The target is 60S ribosomal protein L27 from Microsporidia.

Target sequence: MLFEENTIVVVLKGRFAGKKGIVVSVSEDKNRYTVIGIEKMPKPVKEDMNEKLKQKFLKMKTFIKTYNGGHILATRFKSDIKLSGIDFAKLTSAEERKKVSELVKNTFDNAIKQKKSPWLFSKLKI

Starting nanobody, numbered sequentially along its chain: QVQLQESGGGLVQAGGSLRLSCAASGSIASADEVGWYRQAPGKQREFVAISLDGRIKYAGSVKGRFTISRDNAKNTVYLQMNSLEPEDTAVYYCNVEISYYAYWGQGTQVTVSA

Modelled complex:
């Protein structure tokens, strides 16, 4: 199965197994796939939590990771979220990775507000 | 909302069989995804079996030995585990996604003794 850019995938193995993401880069040999995704969706807050704990629970955590094609599974969904101007193949420094990670987080935050790609942002029930 | 209750775990001898069940409190007929993942002590979580958009995939280490199925009338997902090996020892988690909500069970321990 070919994993085109913008395909929404489920991660099958590793730290983020069971999490969802978007393929944003495919290597020339089609063996490596860079995925941006969601490690943790915001948690429900309770009225008795202090404000600092509420803000921690409301934060989304994202990831950027490269996978072998056998470690991801394509869904029928494509992303309508655009990340133009980012070259994921050139994330060689810690500073560049931090900048890109912030851009990804901001883009996902805005996409949730605009109700884009709802399957990617499925809410976790415990 | 859907709640998932897992059962069928326990201690079993190598070569034996177990069937894990994951009972849902509501309909799973329209689920986009049903699956089983596992996590052994000191290891990362990995998929075991997943049914996604009508496609079924098994981890290579369980292919031919494990079978995922479901009974929509009982709102239950199953994992039939045959020819169990000590390396299958792990906590097994059920996962179902319906209508943009992901549901996970609490996990059930499977321990396979030599």
């Amino acid at each position: 199965m070919l994993f085109e850019e913008n395909t929404i995938v489920v991660v099958l193995k590793g730290r983020f197994a069971g999490k969802k993401g978007i393929v944003v880069s495919v290597s020339e040999d089609k063996n490596r796939y860079t995925v941006i995704g969601i490690e943790k969706m915001p948690k429900p807050v309770k009225e008795d939590m202090n404000e600092k704990l509420k803000q921690k629970f409301l934060k989304m955590k994202t990831f950027i990771k490269t996978y072998n094609g056998g470690h991801i599974l394509a869904t029928r969904f494509k992303s309508d979220i655009k990340l133009s101007g980012i070259d994921f193949a050139k994330l060689t420094s810690a500073e560049e990775r931090k900048k890109v990670s912030e851009l990804v987080k901001n883009t996902f935050d805005n996409a949730i507000k605009q109700k884009k790609s709802p399957w990617l942002f499925s809410k976790l029930k415990i | 909302q859907v709640q998932l209750q897992e059962s069928g775990g326990g201690l079993v001898q190598a070569g034996g069989s177990l069937r894990l069940s994951c009972a849902a409190s509501g309909s799973i007929a329209s689920a986009d995804e049903v699956g089983w993942y596992r996590q052994a002590p000191g290891k990362q979580r990995e998929f075991v079996a997943i049914s996604l958009d009508g496609r079924i995939k098994y981890a290579g280490s369980v292919k031919g030995r494990f079978t995922i199925s479901r009974d929509n009338a009982k709102n239950t997902v199953y994992l039939q585990m045959n020819s169990l090996e000590p390396e299958d020892t792990a906590v097994y988690y059920c996962n179902v996604e319906i209508s943009y909500y992901a549901y996970w069970g609490q996990g059930t321990q499977v321990t396979v003794s030599a």

All structures and binding outcomes here are computed predictions rather than measurements.

## Step 1

L52F, Y100F and Y101E together rank far below the starting template. No reliable binding arrangement emerges, leaving the cause open. In the template, binder Leu52 in CDR2 rests against target Leu73, Thr75 and Trp119. In CDR3, Tyr100 covers target Pro118 and Trp119, and Tyr101 lies along target Lys123 and Lys125.

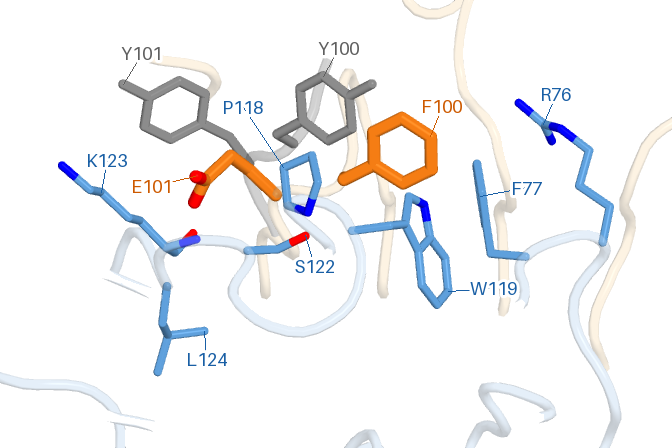
Y100F and Y101E overlaid on the template pose near target Pro118, Trp119 and Lys123, with old side chains gray, new ones orange and target residues blue. Each close-up shows one of several predicted models, with close polar atoms joined by dashes; some don't hold up in repeat predictions, and the text doesn't count them.

## Step 2

Combining R55F, E97I and Y103H is predicted to be severely damaging. The variant cannot be placed reliably. Isoleucine cannot reproduce binder Glu97's salt bridge to target Lys20 or its hydrogen bond to target Ser122, a plausible cost. Phenylalanine likewise lacks the donor groups with which binder Arg55 can hydrogen-bond to the target Ala74 backbone.

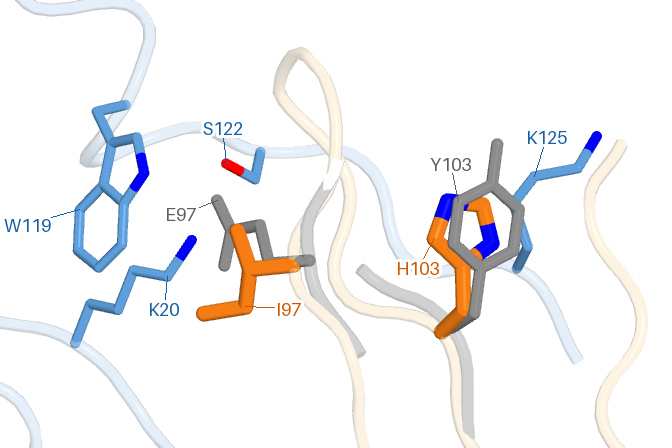
E97I and Y103H overlaid on the template pose near target Lys20, Ser122 and Lys125.

## Step 3

With D32S, L52F and Y100F, predicted affinity decreases sharply. The binding geometry is uncertain, but serine lacks the charge that pairs binder Asp32, in CDR1, with target Arg76. The two phenylalanines recur from step 1, and neither is tested alone.

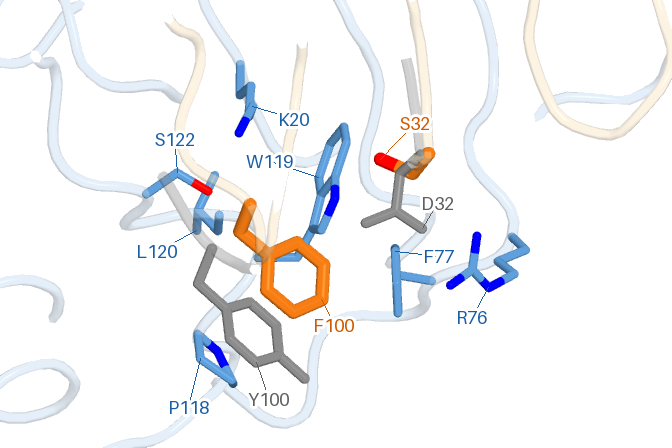
D32S and Y100F overlaid on the template pose near target Arg76, Pro118 and Trp119.

## Step 4

D32Q, L52F and R55Y are predicted to destabilize the complex greatly. No dependable model results. Binder position 32 again loses its charge, while aromatic rings at 52 and 55 may fit poorly beside target Leu73 to Thr75.

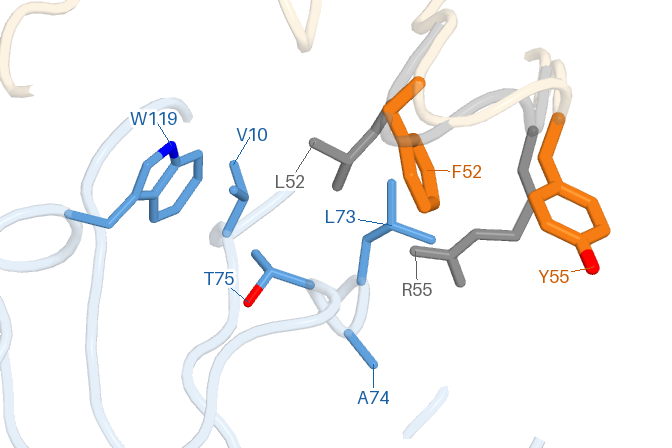
L52F and R55Y overlaid on the template pose near target Leu73, Ala74 and Thr75.

## Step 5

The variant with D32E, E33L and L52H ranks far higher and becomes the template. Binder Glu32 keeps the salt bridge to target Arg76 and now also nestles against target Arg76, Phe77 and Trp119, probably because it reaches farther than aspartate. Binder His52 gives up target Leu73 and Trp119, stays against Thr75 and hydrogen-bonds to the Arg76 backbone. Binder Leu33 only grazes target Val10.

The gain comes although binder Asp53 loses its salt bridge and hydrogen bond to target Arg76, and binder Arg55 its bond to target Ala74. The changes share the credit.

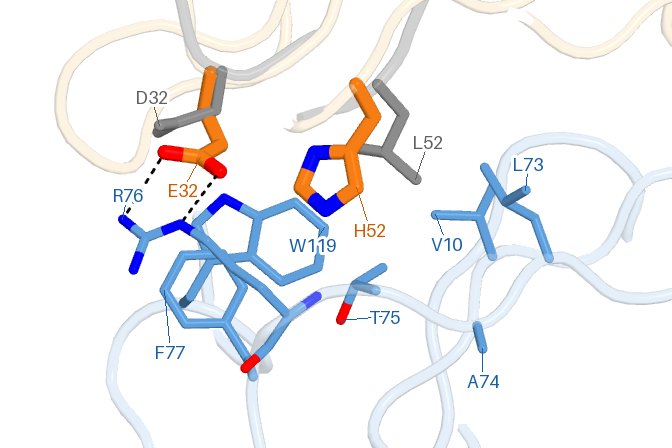
D32E and L52H beside target Thr75, Arg76, Phe77 and Trp119.

## Step 6

Predicted affinity is much lower with E32D, H52D and Y101L. The complex is too uncertain to yield contacts. Aspartate shortens the reach of binder position 32, and at 52 it cannot donate a side-chain hydrogen bond to the target backbone as histidine can.

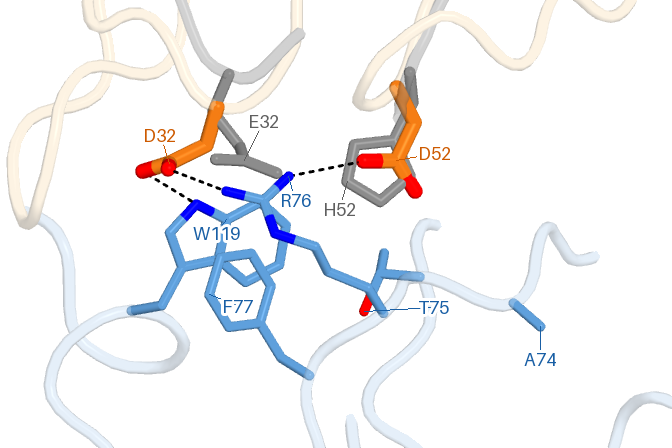
E32D and H52D near target Thr75, Arg76 and Phe77.

## Step 7

S30N, E97D and A102Q are predicted to be advantageous and are carried into the template. Binder Asp97 retains the salt bridge to target Lys20 and adds a hydrogen bond to target Trp119, which binder Leu33 now also contacts. The shorter acid may suit this position by engaging the lysine and the indole together.

Binder Gln102 preserves backbone hydrogen bonds to target Lys123 and Lys125 but loses alanine's contact with target Leu124. Binder position 30 has no consistent partner before or after.

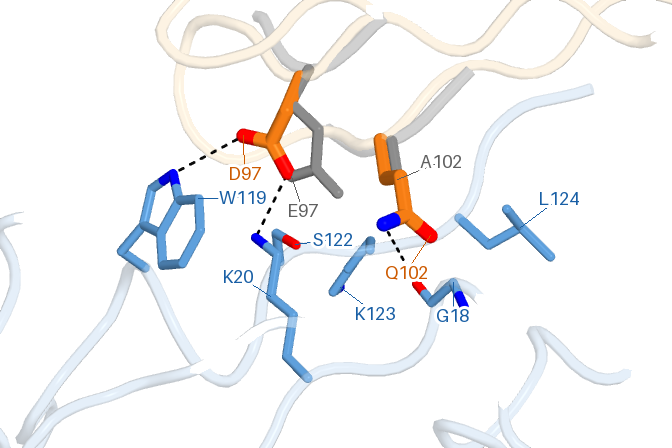
E97D and A102Q near target Lys20, Trp119, Lys123 and Leu124.

## Step 8

E32K, K57R and Y103K rank far below the new template. The variant finds no trustworthy placement. Charge repulsion is a plausible cause, since the new lysines occupy binder positions facing target Arg76 and Lys125. Arginine may also disturb the fit that binder Lys57 has against target Leu12 and Leu73.

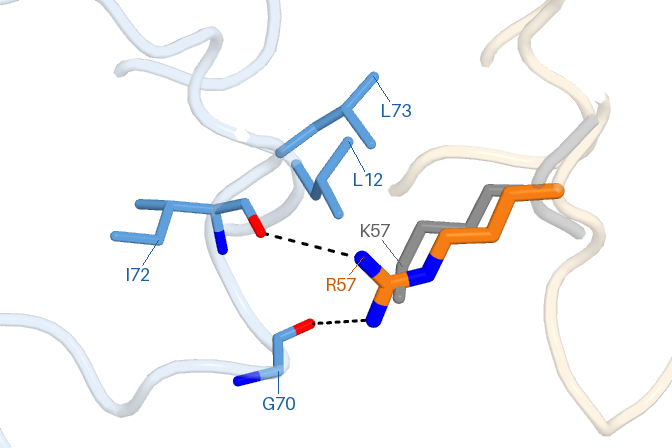
K57R near target Leu12 and Leu73.

## Step 9

Introducing L33F, R55Y and D97P is predicted to be highly damaging. No credible complex forms in the prediction. Proline removes the carboxylate that links binder position 97 to target Lys20 and Trp119, and it constrains the CDR3 backbone. Binder Arg55 has no stable target contact left to lose.

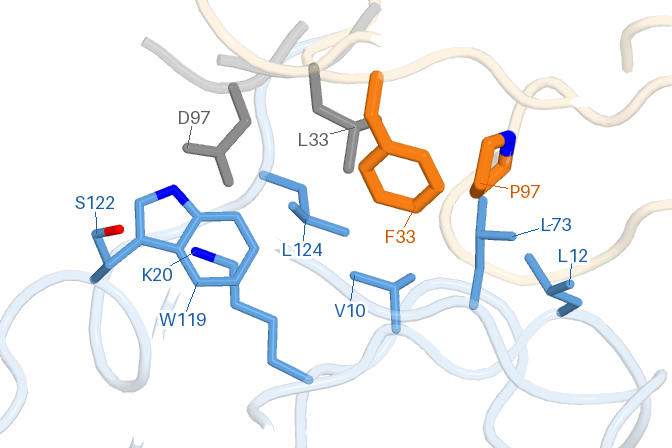
L33F and D97P near target Val10, Lys20 and Trp119.

## Step 10

For D97P, Y100I and Y101F, predicted affinity decreases steeply. The arrangement is again unresolved. Besides losing the acid at 97, the binder loses the Tyr100 ring that lies against target Pro118 and Trp119. The conservative Y101F cannot be judged separately.

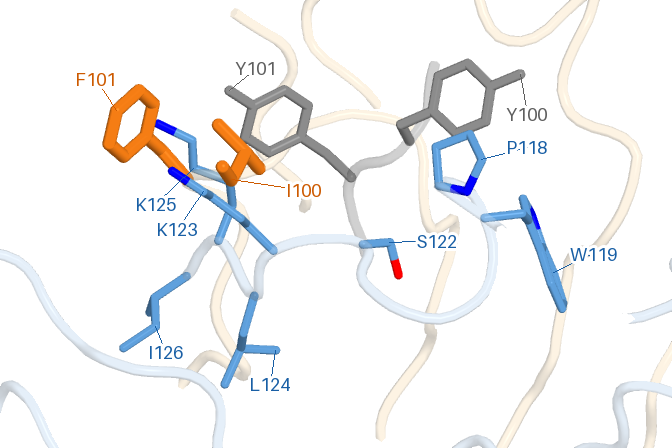
Y100I and Y101F overlaid on the template pose near target Pro118, Trp119, Lys123 and Lys125.

## Step 11

E32H, I50Y and Y101G are predicted to destabilize the complex substantially. Without a reliable model, the reasons are tentative. Histidine removes the negative charge facing target Arg76, tyrosine adds bulk where binder Ile50 meets target Leu73, and glycine leaves no side chain against target Lys123 and Lys125.

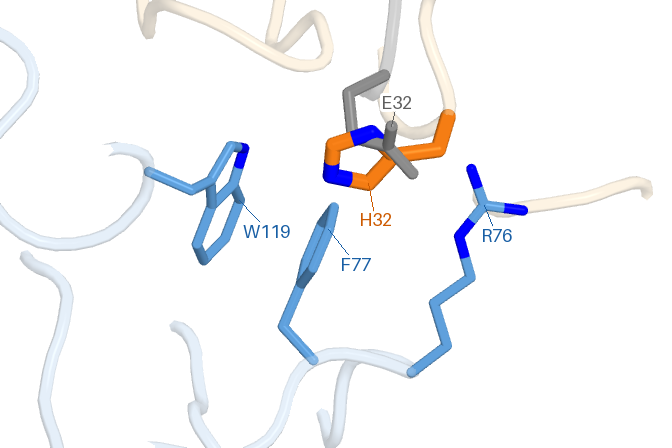
E32H near target Arg76, Phe77 and Trp119.

## Step 12

A design carrying E32D, L33Y and Q102E ranks much lower. Its binding mode remains undetermined. The acid at binder position 32 is shortened, and a larger ring replaces the leucine beside target Trp119. Binder Gln102 bonds through its backbone, so its contacts say little about glutamate there.

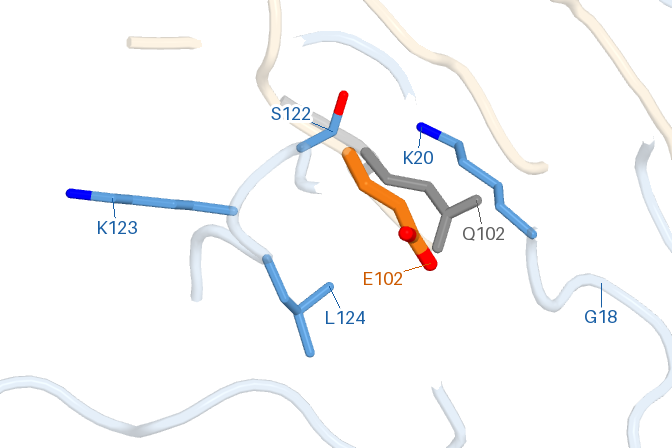
Q102E near target Lys20, Lys123 and Leu124.

## Step 13

E32D, L33F and H52L give far lower predicted affinity. Binder Asp32 keeps the salt bridge to target Arg76 and hydrogen-bonds to target Trp119, but loses the close packing with Arg76 and Phe77. Binder Leu52 trades the Arg76 backbone bond for contact with target Leu73, and binder Phe33 touches target Val10 instead of Trp119.

Binder Asp97 also loses its hydrogen bond to target Trp119. Binder Asp53 regains its salt bridge to target Arg76, and binder Arg55 its bond to target Ala74, apparently without compensating.

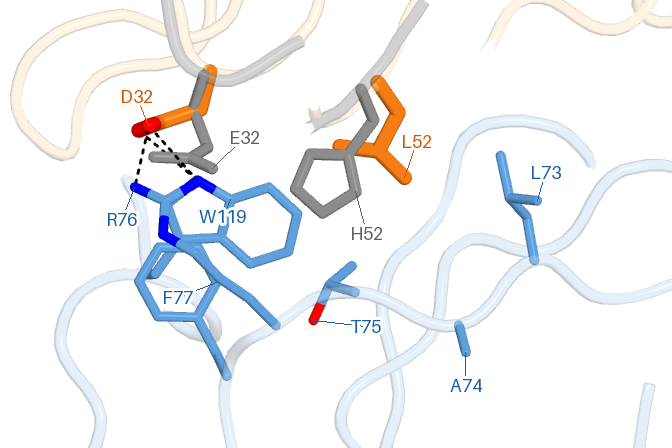
E32D and H52L beside target Leu73, Thr75, Arg76 and Phe77.

## Step 14

Together, H52E, D97V and Q102N are predicted to be very damaging. The model offers no dependable interface. Valine cannot pair with target Lys20, and glutamate at binder position 52 lacks histidine's hydrogen-bond donor. Either could contribute.

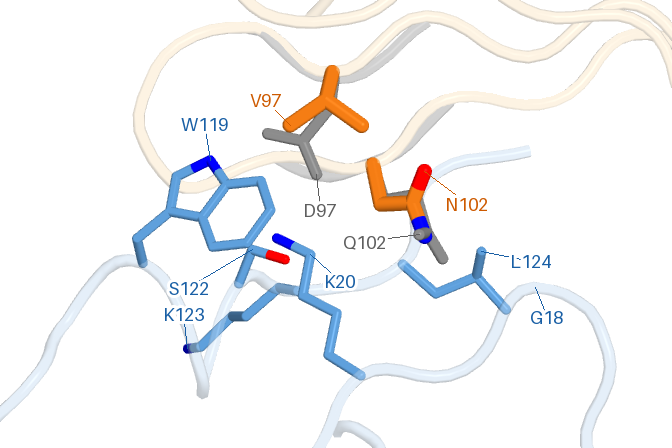
D97V and Q102N overlaid on the template pose near target Lys20, Trp119 and Lys123.

## Step 15

With E32A, D53T and Y101D, the design ranks far lower. Binder Ala32 still touches target Phe77 but loses Arg76 and Trp119, while binder Thr53 keeps its predecessor's contact with target Arg76. Binder Asp101 gains a salt bridge to target Lys125 but no longer lies against Lys123. The new ion pair apparently cannot offset these losses.

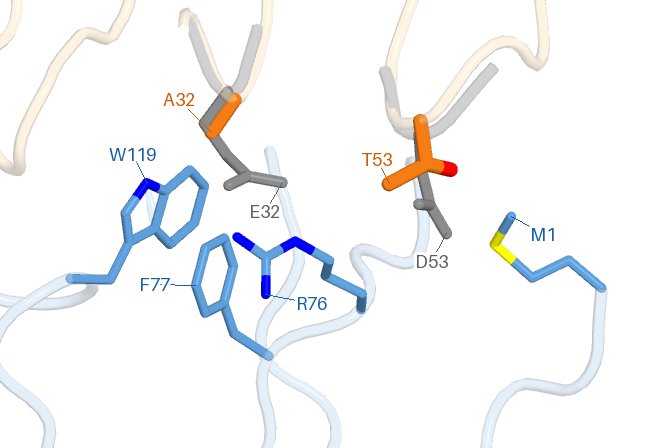
E32A and D53T beside target Arg76, Phe77 and Trp119.

## Step 16

E32D, H52L and Q102M cause a large decrease in predicted affinity. As in step 13, binder Asp32 loses target Phe77 and binder Leu52 loses the bond to the target Arg76 backbone. Binder Leu33 also parts from target Trp119. Binder Met102 keeps its backbone bonds and adds contact with target Lys20. The repeated decline suggests that Glu32, His52 or both matter to the binder.

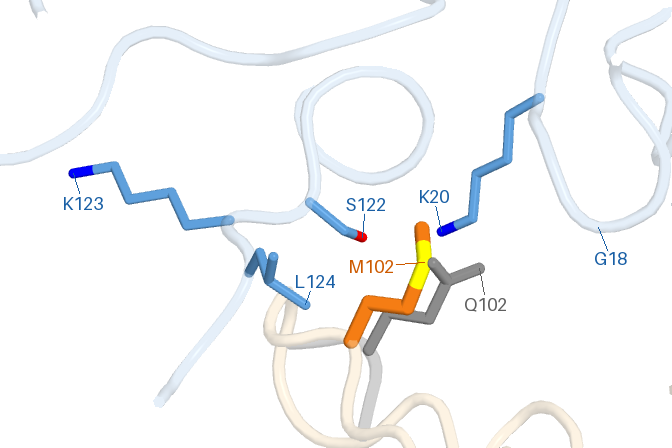
Q102M near target Lys20, Lys123 and Leu124.

## What the predictions favor

The best design is the step 7 template, carrying S30N, D32E, E33L, L52H, E97D and A102Q. It ranks far above the start, and its interface is modelled with moderate confidence.

Final sequence: QVQLQESGGGLVQAGGSLRLSCAASGSIANAELVGWYRQAPGKQREFVAISHDGRIKYAGSVKGRFTISRDNAKNTVYLQMNSLEPEDTAVYYCNVDISYYQYWGQGTQVTVSA

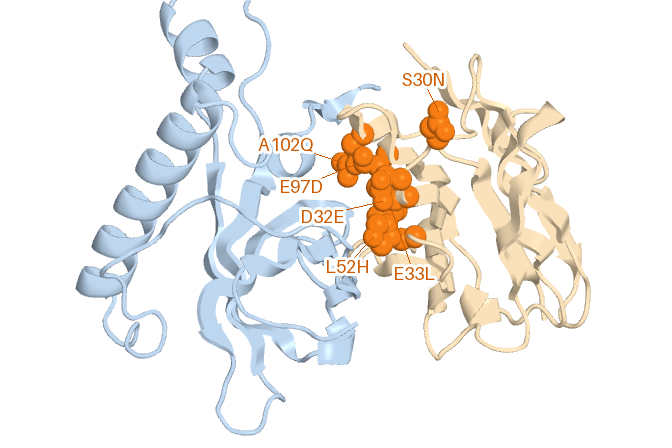
The final complex, with the target pale blue, the binder pale orange and side chains that differ from the start as orange spheres.

Because changes always come in groups, preferences at single positions are inferences. The predictions favor glutamate at binder position 32, long enough to pair with target Arg76 while lying against Phe77 and Trp119, and histidine at 52, bonding to the Arg76 backbone. They favor an acid at binder position 97, with aspartate linking target Lys20 and Trp119, and leucine at 33 beside that tryptophan.

Binder Tyr100, Tyr101 and Tyr103 supply aromatic surface along target Pro118, Trp119, Lys123 and Lys125, while the binder backbone at 100, 102 and 104 hydrogen-bonds to these lysines' main chain. Binder Ile50 and Lys57 cover target Leu73. The untested framework residues Tyr37, Gln44, Arg45 and Phe47 meet the target segment from Leu12 to Gly18.

The predictions argue against shortening or neutralizing the binder's Glu32, placing positive charge opposite target Arg76, putting nonpolar residues at binder position 97, or replacing the binder's His52 or its CDR3 tyrosines.